Designing a minibinder for 6-carboxy-5,6,7,8-tetrahydropterin synthase

How can a small helical protein cover a surface that mixes oily, polar and charged groups? The site on this target, 6-carboxy-5,6,7,8-tetrahydropterin synthase from Chlorobiales, spreads all three across helices and loops, and any polar group that loses its water needs a new partner.

Target sequence: MFRISRKIEIDYGHTLPKHYGFCNQLHGHRGVIVATVEGELNQAQNASDQGMVIDFKFLSHILKTKIHDVLDHGFAVWRDSKEDYEMVTKRNTKVLATELPPTAEVLAKWAFKQIESDLPEGVRLVNLRWYETPNNWADYSG

Starting binder, 94 residues: GLSEEEKEDKKLLSKAKRTNAFLDFLAEELKEADPEDELAKLKFNDVKKKLKEFIKLIKEAKKKKLKAYKSFKKPSVYMKALKKFEKKQKELSQ

Predicted starting complex, target first:
């Protein structure tokens, strides 16, 4: 079994709508997302991905279309925070409404679920890491 | 648990989704590809193969009245990508 990883970066805003003063301000991050997949090498002759677990460009493509393009320059808000949701959707057309407050953990799980079912048969999504800052990250492994 | 029919339906839709994801990637790669590039030609052949498979999976899902397939891009989108690549090849031969 082999493992490969691909990194993407997104600029996003979020708010944690709880009772903390400064922590509940509208703010943004340059998030770094790392997906790790595992599988055997494709040995089929004349395949465009011979010798790969999957093509890195394919992994980049699904990360871009299913995660990056969904949230980049957008805003994550807890769906049950009605006032925050209404405020954000008035100003932004790109909004991700989350089932729980949009912490790094919640976003990591969301991102994992966005790409898990797009991988080829025999290729497993092992982990999705979401760096909220260079020093703080959450991992979701399914 | 799930019935055997529900398991088969889920398997069919999962395979269609994975096939669609790969088609989407290859079609994007062909947009800017050099038609003389050997890797691009391999991807073109892969699109043709996967498109045939995708059409089969969509027809089966439609016959089983599984509405989830309607969220996928239509096969005609990928046919357009193939035709654009072929057109570039013909223009180079002139």
């Amino acid at each position: 079994m082999f493992r490969i990883s691909r990194k993407i970066e997104i600029d996003y805003g979020h708010t944690l709508p709880k009772h903390y003063g400064f922590c509940n301000q509208l703010h943004g991050h340059r998030g770094v997302i790392v997906a790790t997949v595992e599988g055997e090498l494709n040995q089929a002759q004349n395949a465009s991905d011979q010798g790969m677990v999957i093509d890195f460009k394919f992994l980049s493509h699904i990360l871009k279309t299913k995660i990056h393009d969904v949230l980049d320059h957008g805003f994550a808000v807890w769906r049950d925070s009605k006032e925050d949701y209404e405020m954000v959707t008035k100003r932004n057309t790109k909004v991700l409404a989350t089932e729980l407050p949009p912490t790094a953990e919640v976003l990591a799980k969301w991102a994992f679920k966005q790409i898990e079912s797009d991988l080829p048969e025999g290729v497993r999504l092992v982990n999705l890491r979401w760096y909220e800052t260079p020093n703080n990250w959450a991992d979701y492994s399914g | 648990g799930l019935s055997e029919e529900e398991k088969e339906d889920k398997k069919l839709l999962s395979k269609a989704k994975r096939t669609n994801a790969f088609l989407d990637f290859l079609a994007e790669e062909l947009k800017e590809a050099d038609p003389e590039d050997e890797l691009a030609k391999l991807k073109f052949n892969d699109v043709k193969k996967k498109l045939k498979e995708f059409i089969k999976l969509i027809k089966e899902a439609k016959k089983k009245k599984l509405k989830a397939y309607k969220s996928f891009k239509k096969p005609s989108v990928y046919m357009k990508a193939l035709k654009k690549f072929e057109k570039k090849q013909k223009e180079l031969s002139q």

All structures and binding changes here are computed predictions, not measurements. Each round mutates the incumbent, the best design so far. Mutated residues always belong to the binder.

1. Q: L42, in helix 2, rests against target N46 and S48. What is the verdict on L42F? A: Unfavorable: predicted binding is weaker, and the starting design stays. The variant has no reliable pose, perhaps because a rigid ring fits this loop less well than leucine.

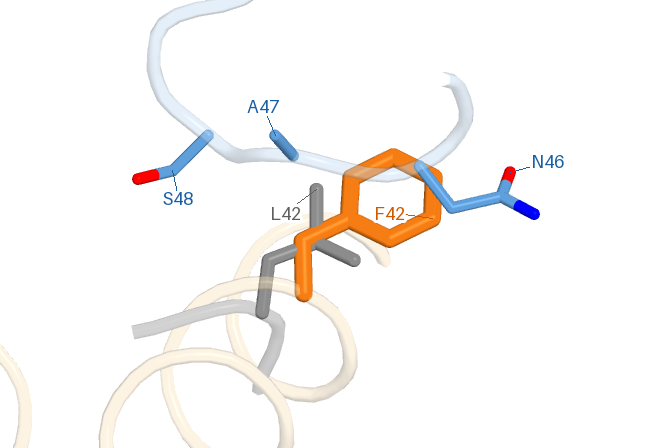
L42F beside target N46, A47 and S48, with the old side chain gray, the new one orange and target residues blue. These views use one predicted model apiece and draw its polar contacts as dashes; the text follows the consensus of the predictions, so the two can differ.

2. Q: F25, in helix 1, lies against target K57, F58 and H61, while K43, in helix 2, sits near the like-charged K57. Would F25H with K43R make a stronger or weaker candidate? A: Much weaker, by prediction, and both are dropped. No convincing complex forms. Histidine may be too polar to replace phenylalanine, and arginine keeps the positive charge, but their effects cannot be separated.

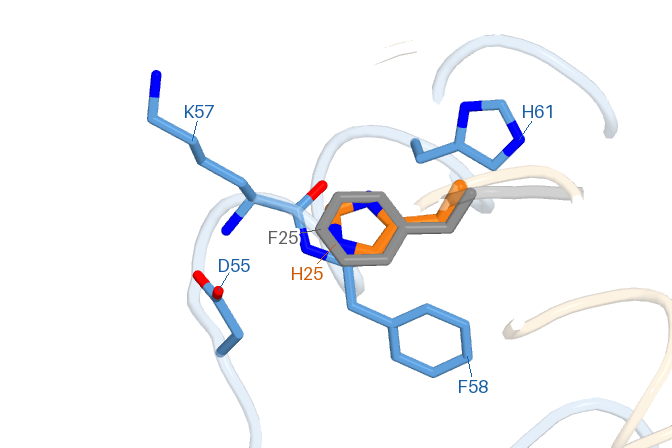
F25H with target D55, K57, F58 and H61.

3. Q: T19, in helix 1, makes no consistent target contact. Does T19A reduce binding? A: No, predicted binding increases, and this becomes the incumbent. Alanine makes no consistent contact either, so contacts do not explain the gain. Its greater preference for helices may steady the surrounding interface residues.

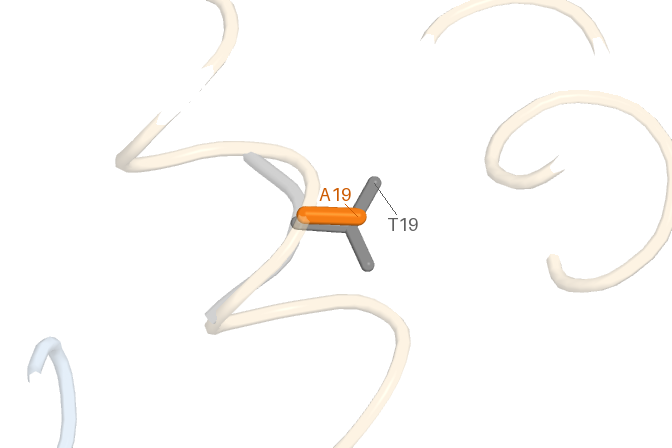
T19A, with no target residue close enough to draw.

4. Q: E86, in helix 4, has no regular partner on the target. What would you expect E86K to do? A: Probably weaken binding greatly, so the incumbent stays. Lysine finds no partner either. The charge reversal might disturb the binder itself, but the contacts offer no explanation.

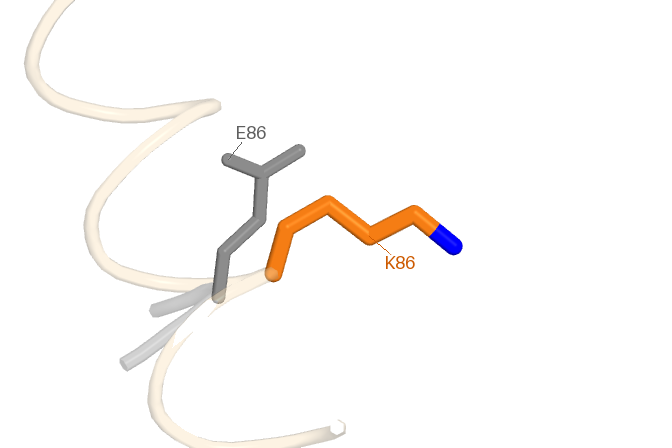
E86K, with no target residue in drawing range.

5. Q: Binder F25 covers target K57, F58 and H61. Briefly, how does F25E change binding? A: It sharply erodes predicted binding and is discarded. The binder's placement becomes uncertain. Glutamate could in principle pair with K57, but this single mutation suggests that the ring's nonpolar surface matters more, consistent with round 2.

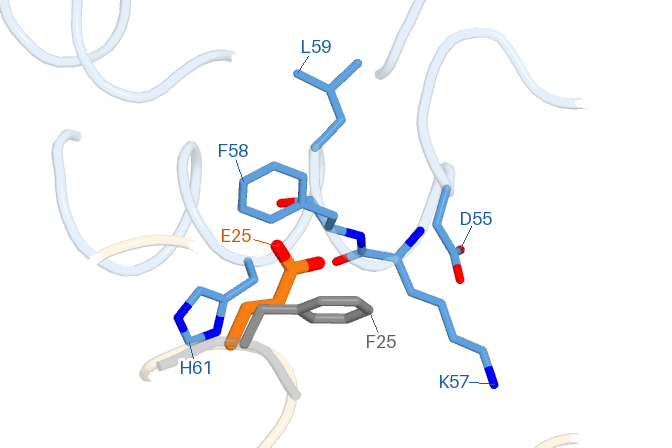
F25E laid onto the earlier design's pose, with target D55, K57, F58, L59 and H61.

6. Q: In helix 1, K17 hydrogen-bonds to target S117 and forms a salt bridge with D118, while L26 grazes target S48. Binder L42 meets target N46 and S48. Is K17T with L26T and L42S better, worse or a tie? A: Far worse in the prediction, and none is kept. No dependable pose emerges. The shorter polar side chains probably give up both reach and packing, though no single mutation can be blamed.

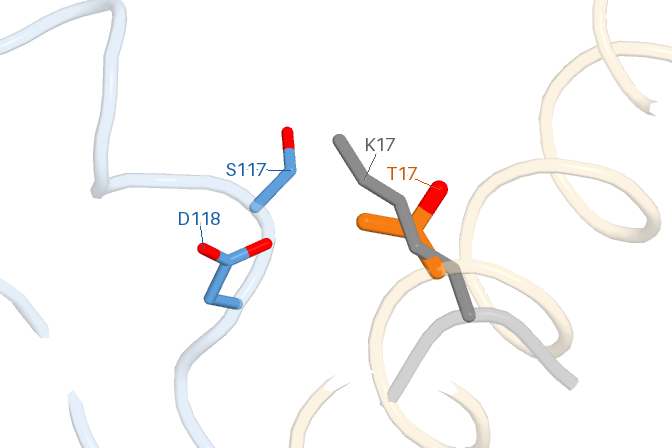
K17T with target S117 and D118.

7. Q: K10 in helix 1, A33 in a loop and Y69 in helix 3 all lack lasting target contacts. What is the verdict on K10L, A33G and Y69D together? A: Indifferent: predicted binding hardly changes, and the incumbent remains. The replacements also lack such contacts. A tie can mean either harmless mutations or effects that cancel.

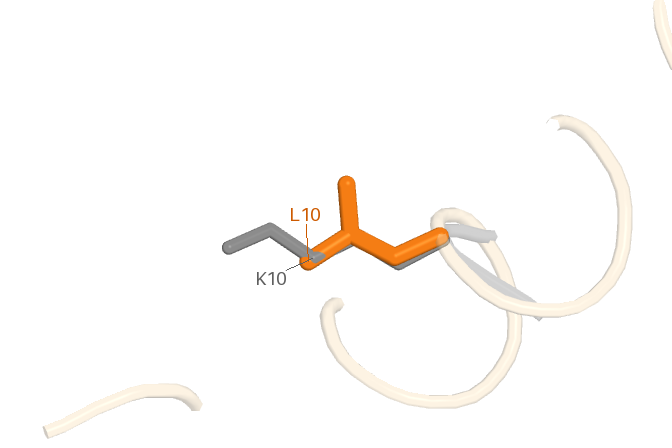
K10L, with no target residue near enough to show.

8. Q: R18, in helix 1, hydrogen-bonds to the backbone of target L119 and lies against L119 and P120. Binder L26 brushes target S48. Would R18K with L26Q be stronger or weaker? A: Much weaker, the calculation suggests, and the pair is dropped. Lysine keeps the hydrogen bond but shifts its packing to target E121, and glutamine still brushes S48. These modest changes hardly explain the loss; a polar residue at 26 may unsettle the binder's own packing.

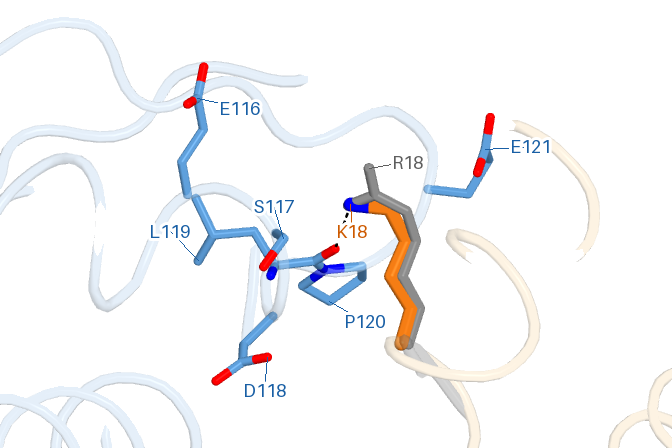
R18K beside the target stretch from E116 to E121.

9. Q: Binder K10 has no persistent target contact, while R18 engages target L119 and P120. Does K10L with R18K reduce binding? A: No, modelled binding increases, and both enter the incumbent. K18 keeps the backbone hydrogen bond and rests on L119, while L10 gains no contact. Neither is tested alone, but lysine is evidently acceptable here, which casts suspicion on L26Q in round 8.

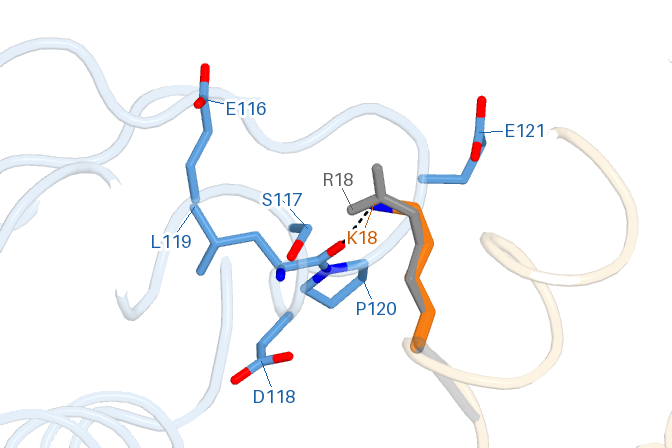
R18K with target residues including L119, P120 and E121.

10. Q: Binder K18 touches target L119 and hydrogen-bonds to its backbone. What would you expect from K18L? A: Probably much weaker binding, so lysine stays. The variant cannot be placed with confidence. Leucine's side chain cannot donate a hydrogen bond, which suggests that this position needs a polar tip as well as a hydrocarbon stem.

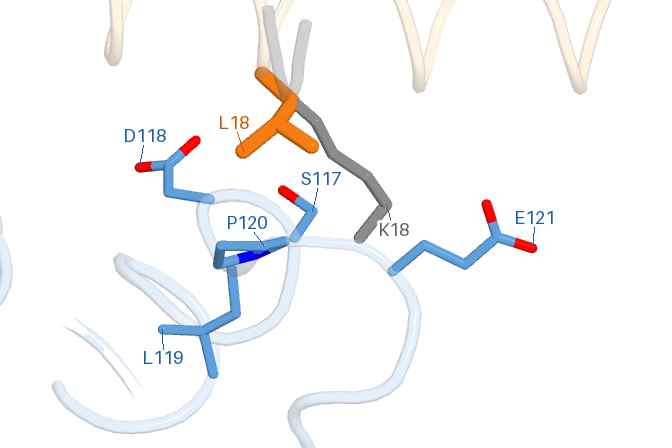
K18L beside the target stretch from S117 to E121.

11. Q: Binder K18 bonds to target L119, and A21, in helix 1, nestles against target F58 and D118. How does K18R with A21I change binding? A: It erodes computed binding, and neither is kept. Arginine retains the backbone bond and touches target S117, L119 and P120; isoleucine keeps alanine's partners. Binder K15 gains contact with target E121, but K17 loses its packing on target S117, D24 its hydrogen bond to target H61, and F25 a contact with target D55. Since arginine serves in earlier incumbents, isoleucine's bulk may be nudging the helix aside.

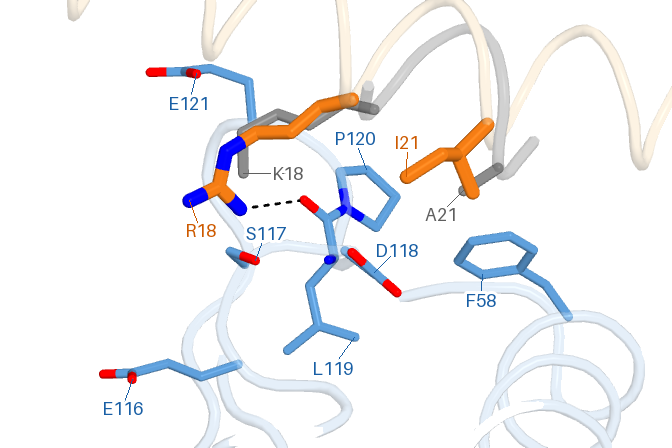
K18R and A21I with target F58 and the stretch from E116 to E121.

12. Q: Binder K18 engages target L119. In helix 2, L39 leans on target S48, and D46 hydrogen-bonds to that serine's side chain and backbone, near the like-charged target D49. Is K18V with L39R and D46L better, worse or a tie? A: Far worse, as modelled, and the incumbent stands. No trustworthy pose results. Losing hydrogen bonds at both 18 and 46 plausibly outweighs any relief from repulsion, and arginine at 39 may contribute.

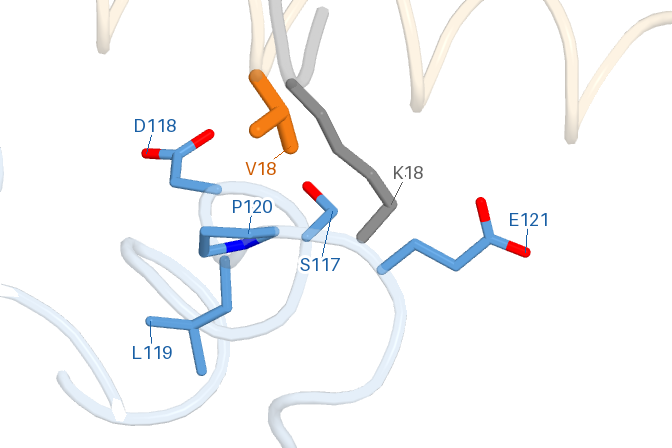
K18V with target S117, D118, L119, P120 and E121.

13. Q: In helix 1, A21 meets target F58 and D118, F22 also meets F58, and E29 skims target K57. What is the verdict on A21L, F22Y and E29T? A: Unfavorable: predicted binding is much weaker, and the set is dropped. L21 keeps its partners and adds target I62, Y22 stays on F58, and T29 has no lasting contact. Binder K43 gains a salt bridge to target D55, but the hydrogen bonds from K17 to target S117 and D24 to target H61 vanish. As in round 11, bulk at 21 may displace the helix.

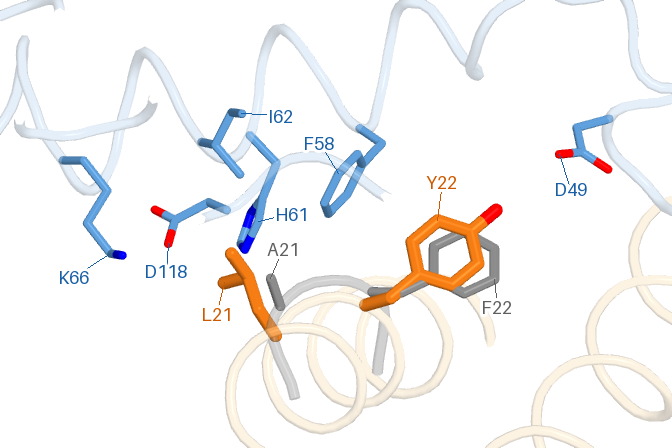
A21L and F22Y with target residues including F58, H61, I62 and D118.

14. Q: Binder K17 engages target S117 and D118, while A21 and F22 both contact target F58. Would K17R with A21H and F22V be stronger or weaker? A: Much weaker in the model, so nothing carries forward. The pose is unresolved. Crowding at 21 and loss of the ring at 22 are plausible causes, though neither is isolated.

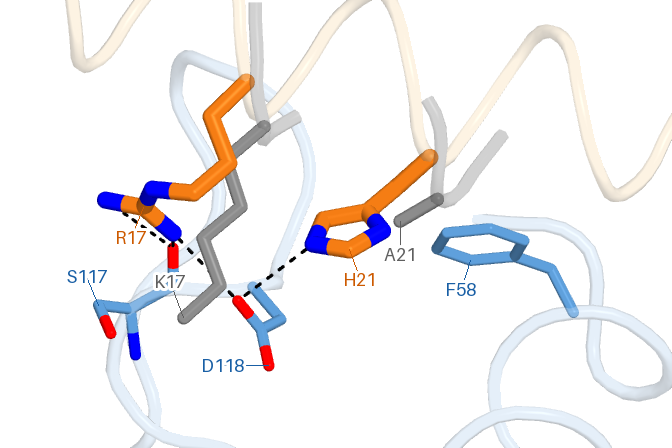
A21H and K17R with target F58, S117 and D118.

15. Q: Y69, in helix 3, has no sustained target contact. Does Y69D alone reduce binding? A: Yes, predicted binding falls steeply, and tyrosine stays. Aspartate makes no sustained contact either, so the interface gives no explanation. The same mutation is part of the tie in round 7, so its effect may depend on the surrounding sequence.

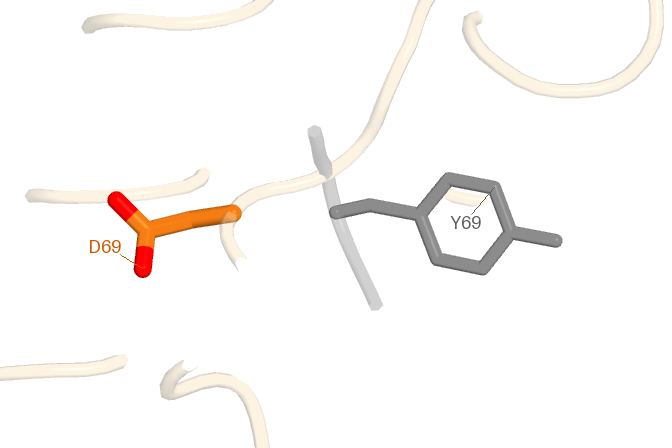
Y69D, with no target residue close enough to appear.

16. Q: Binder F22 lies against target F58, while V47 and K50, in helix 2, have no regular target partners. What would you expect from F22Y, V47A and K50E together? A: Probably stronger binding, and all three join the incumbent. Y22 preserves the aromatic contact with F58, and A47 and E50 gain no partners, leaving the source of the gain unclear. Tyrosine's acceptance here suggests that it is not the main problem in round 13.

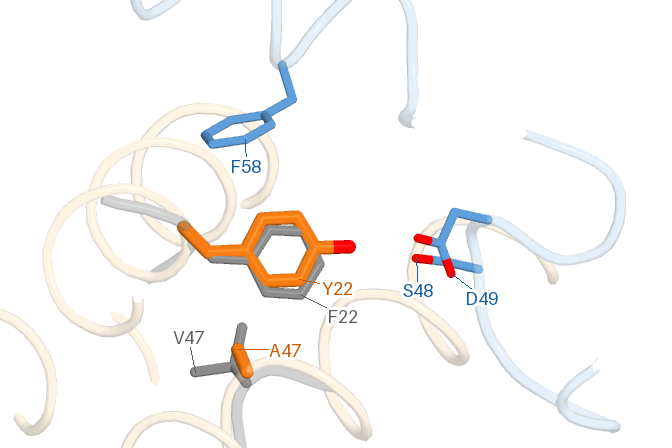
F22Y and V47A with target S48, D49 and F58.

The best design is the round 16 variant, carrying K10L, R18K, T19A, F22Y, V47A and K50E. It is predicted to bind far better than the start, with a confidently modelled interface.

Final sequence: GLSEEEKEDLKLLSKAKKANAYLDFLAEELKEADPEDELAKLKFNDAKKELKEFIKLIKEAKKKKLKAYKSFKKPSVYMKALKKFEKKQKELSQ

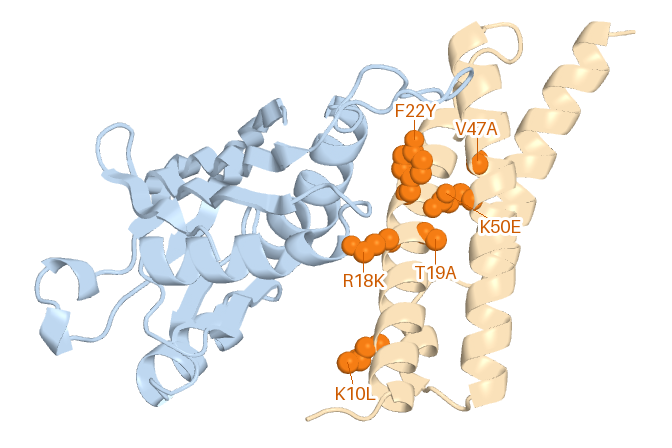
The final complex, with the target pale blue, the binder pale orange and side chains that differ from the start as orange spheres.

What does this target want? The predictions favor a helix that surrounds target F58 with a small alanine at 21, an aromatic ring at 22 and phenylalanine at 25. Hydrogen bonds frame this patch: binder K17 reaches target S117, binder D24 reaches target H61, and a long donor at 18, lysine or arginine, reaches the target's L119 backbone. On helix 2, the favored designs hold the loop around target S48 with leucines at 39 and 42 and a hydrogen-bonding aspartate at 46.

The predictions disfavor an acid at 25, a purely nonpolar side chain at 18 and phenylalanine at 42. Combined mutations also argue, less directly, against bulk at 21 and polarity at 26. Positions outside the interface deserve care too: alanine is favored at 19, whereas E86K and Y69D each carry a large predicted cost when made alone.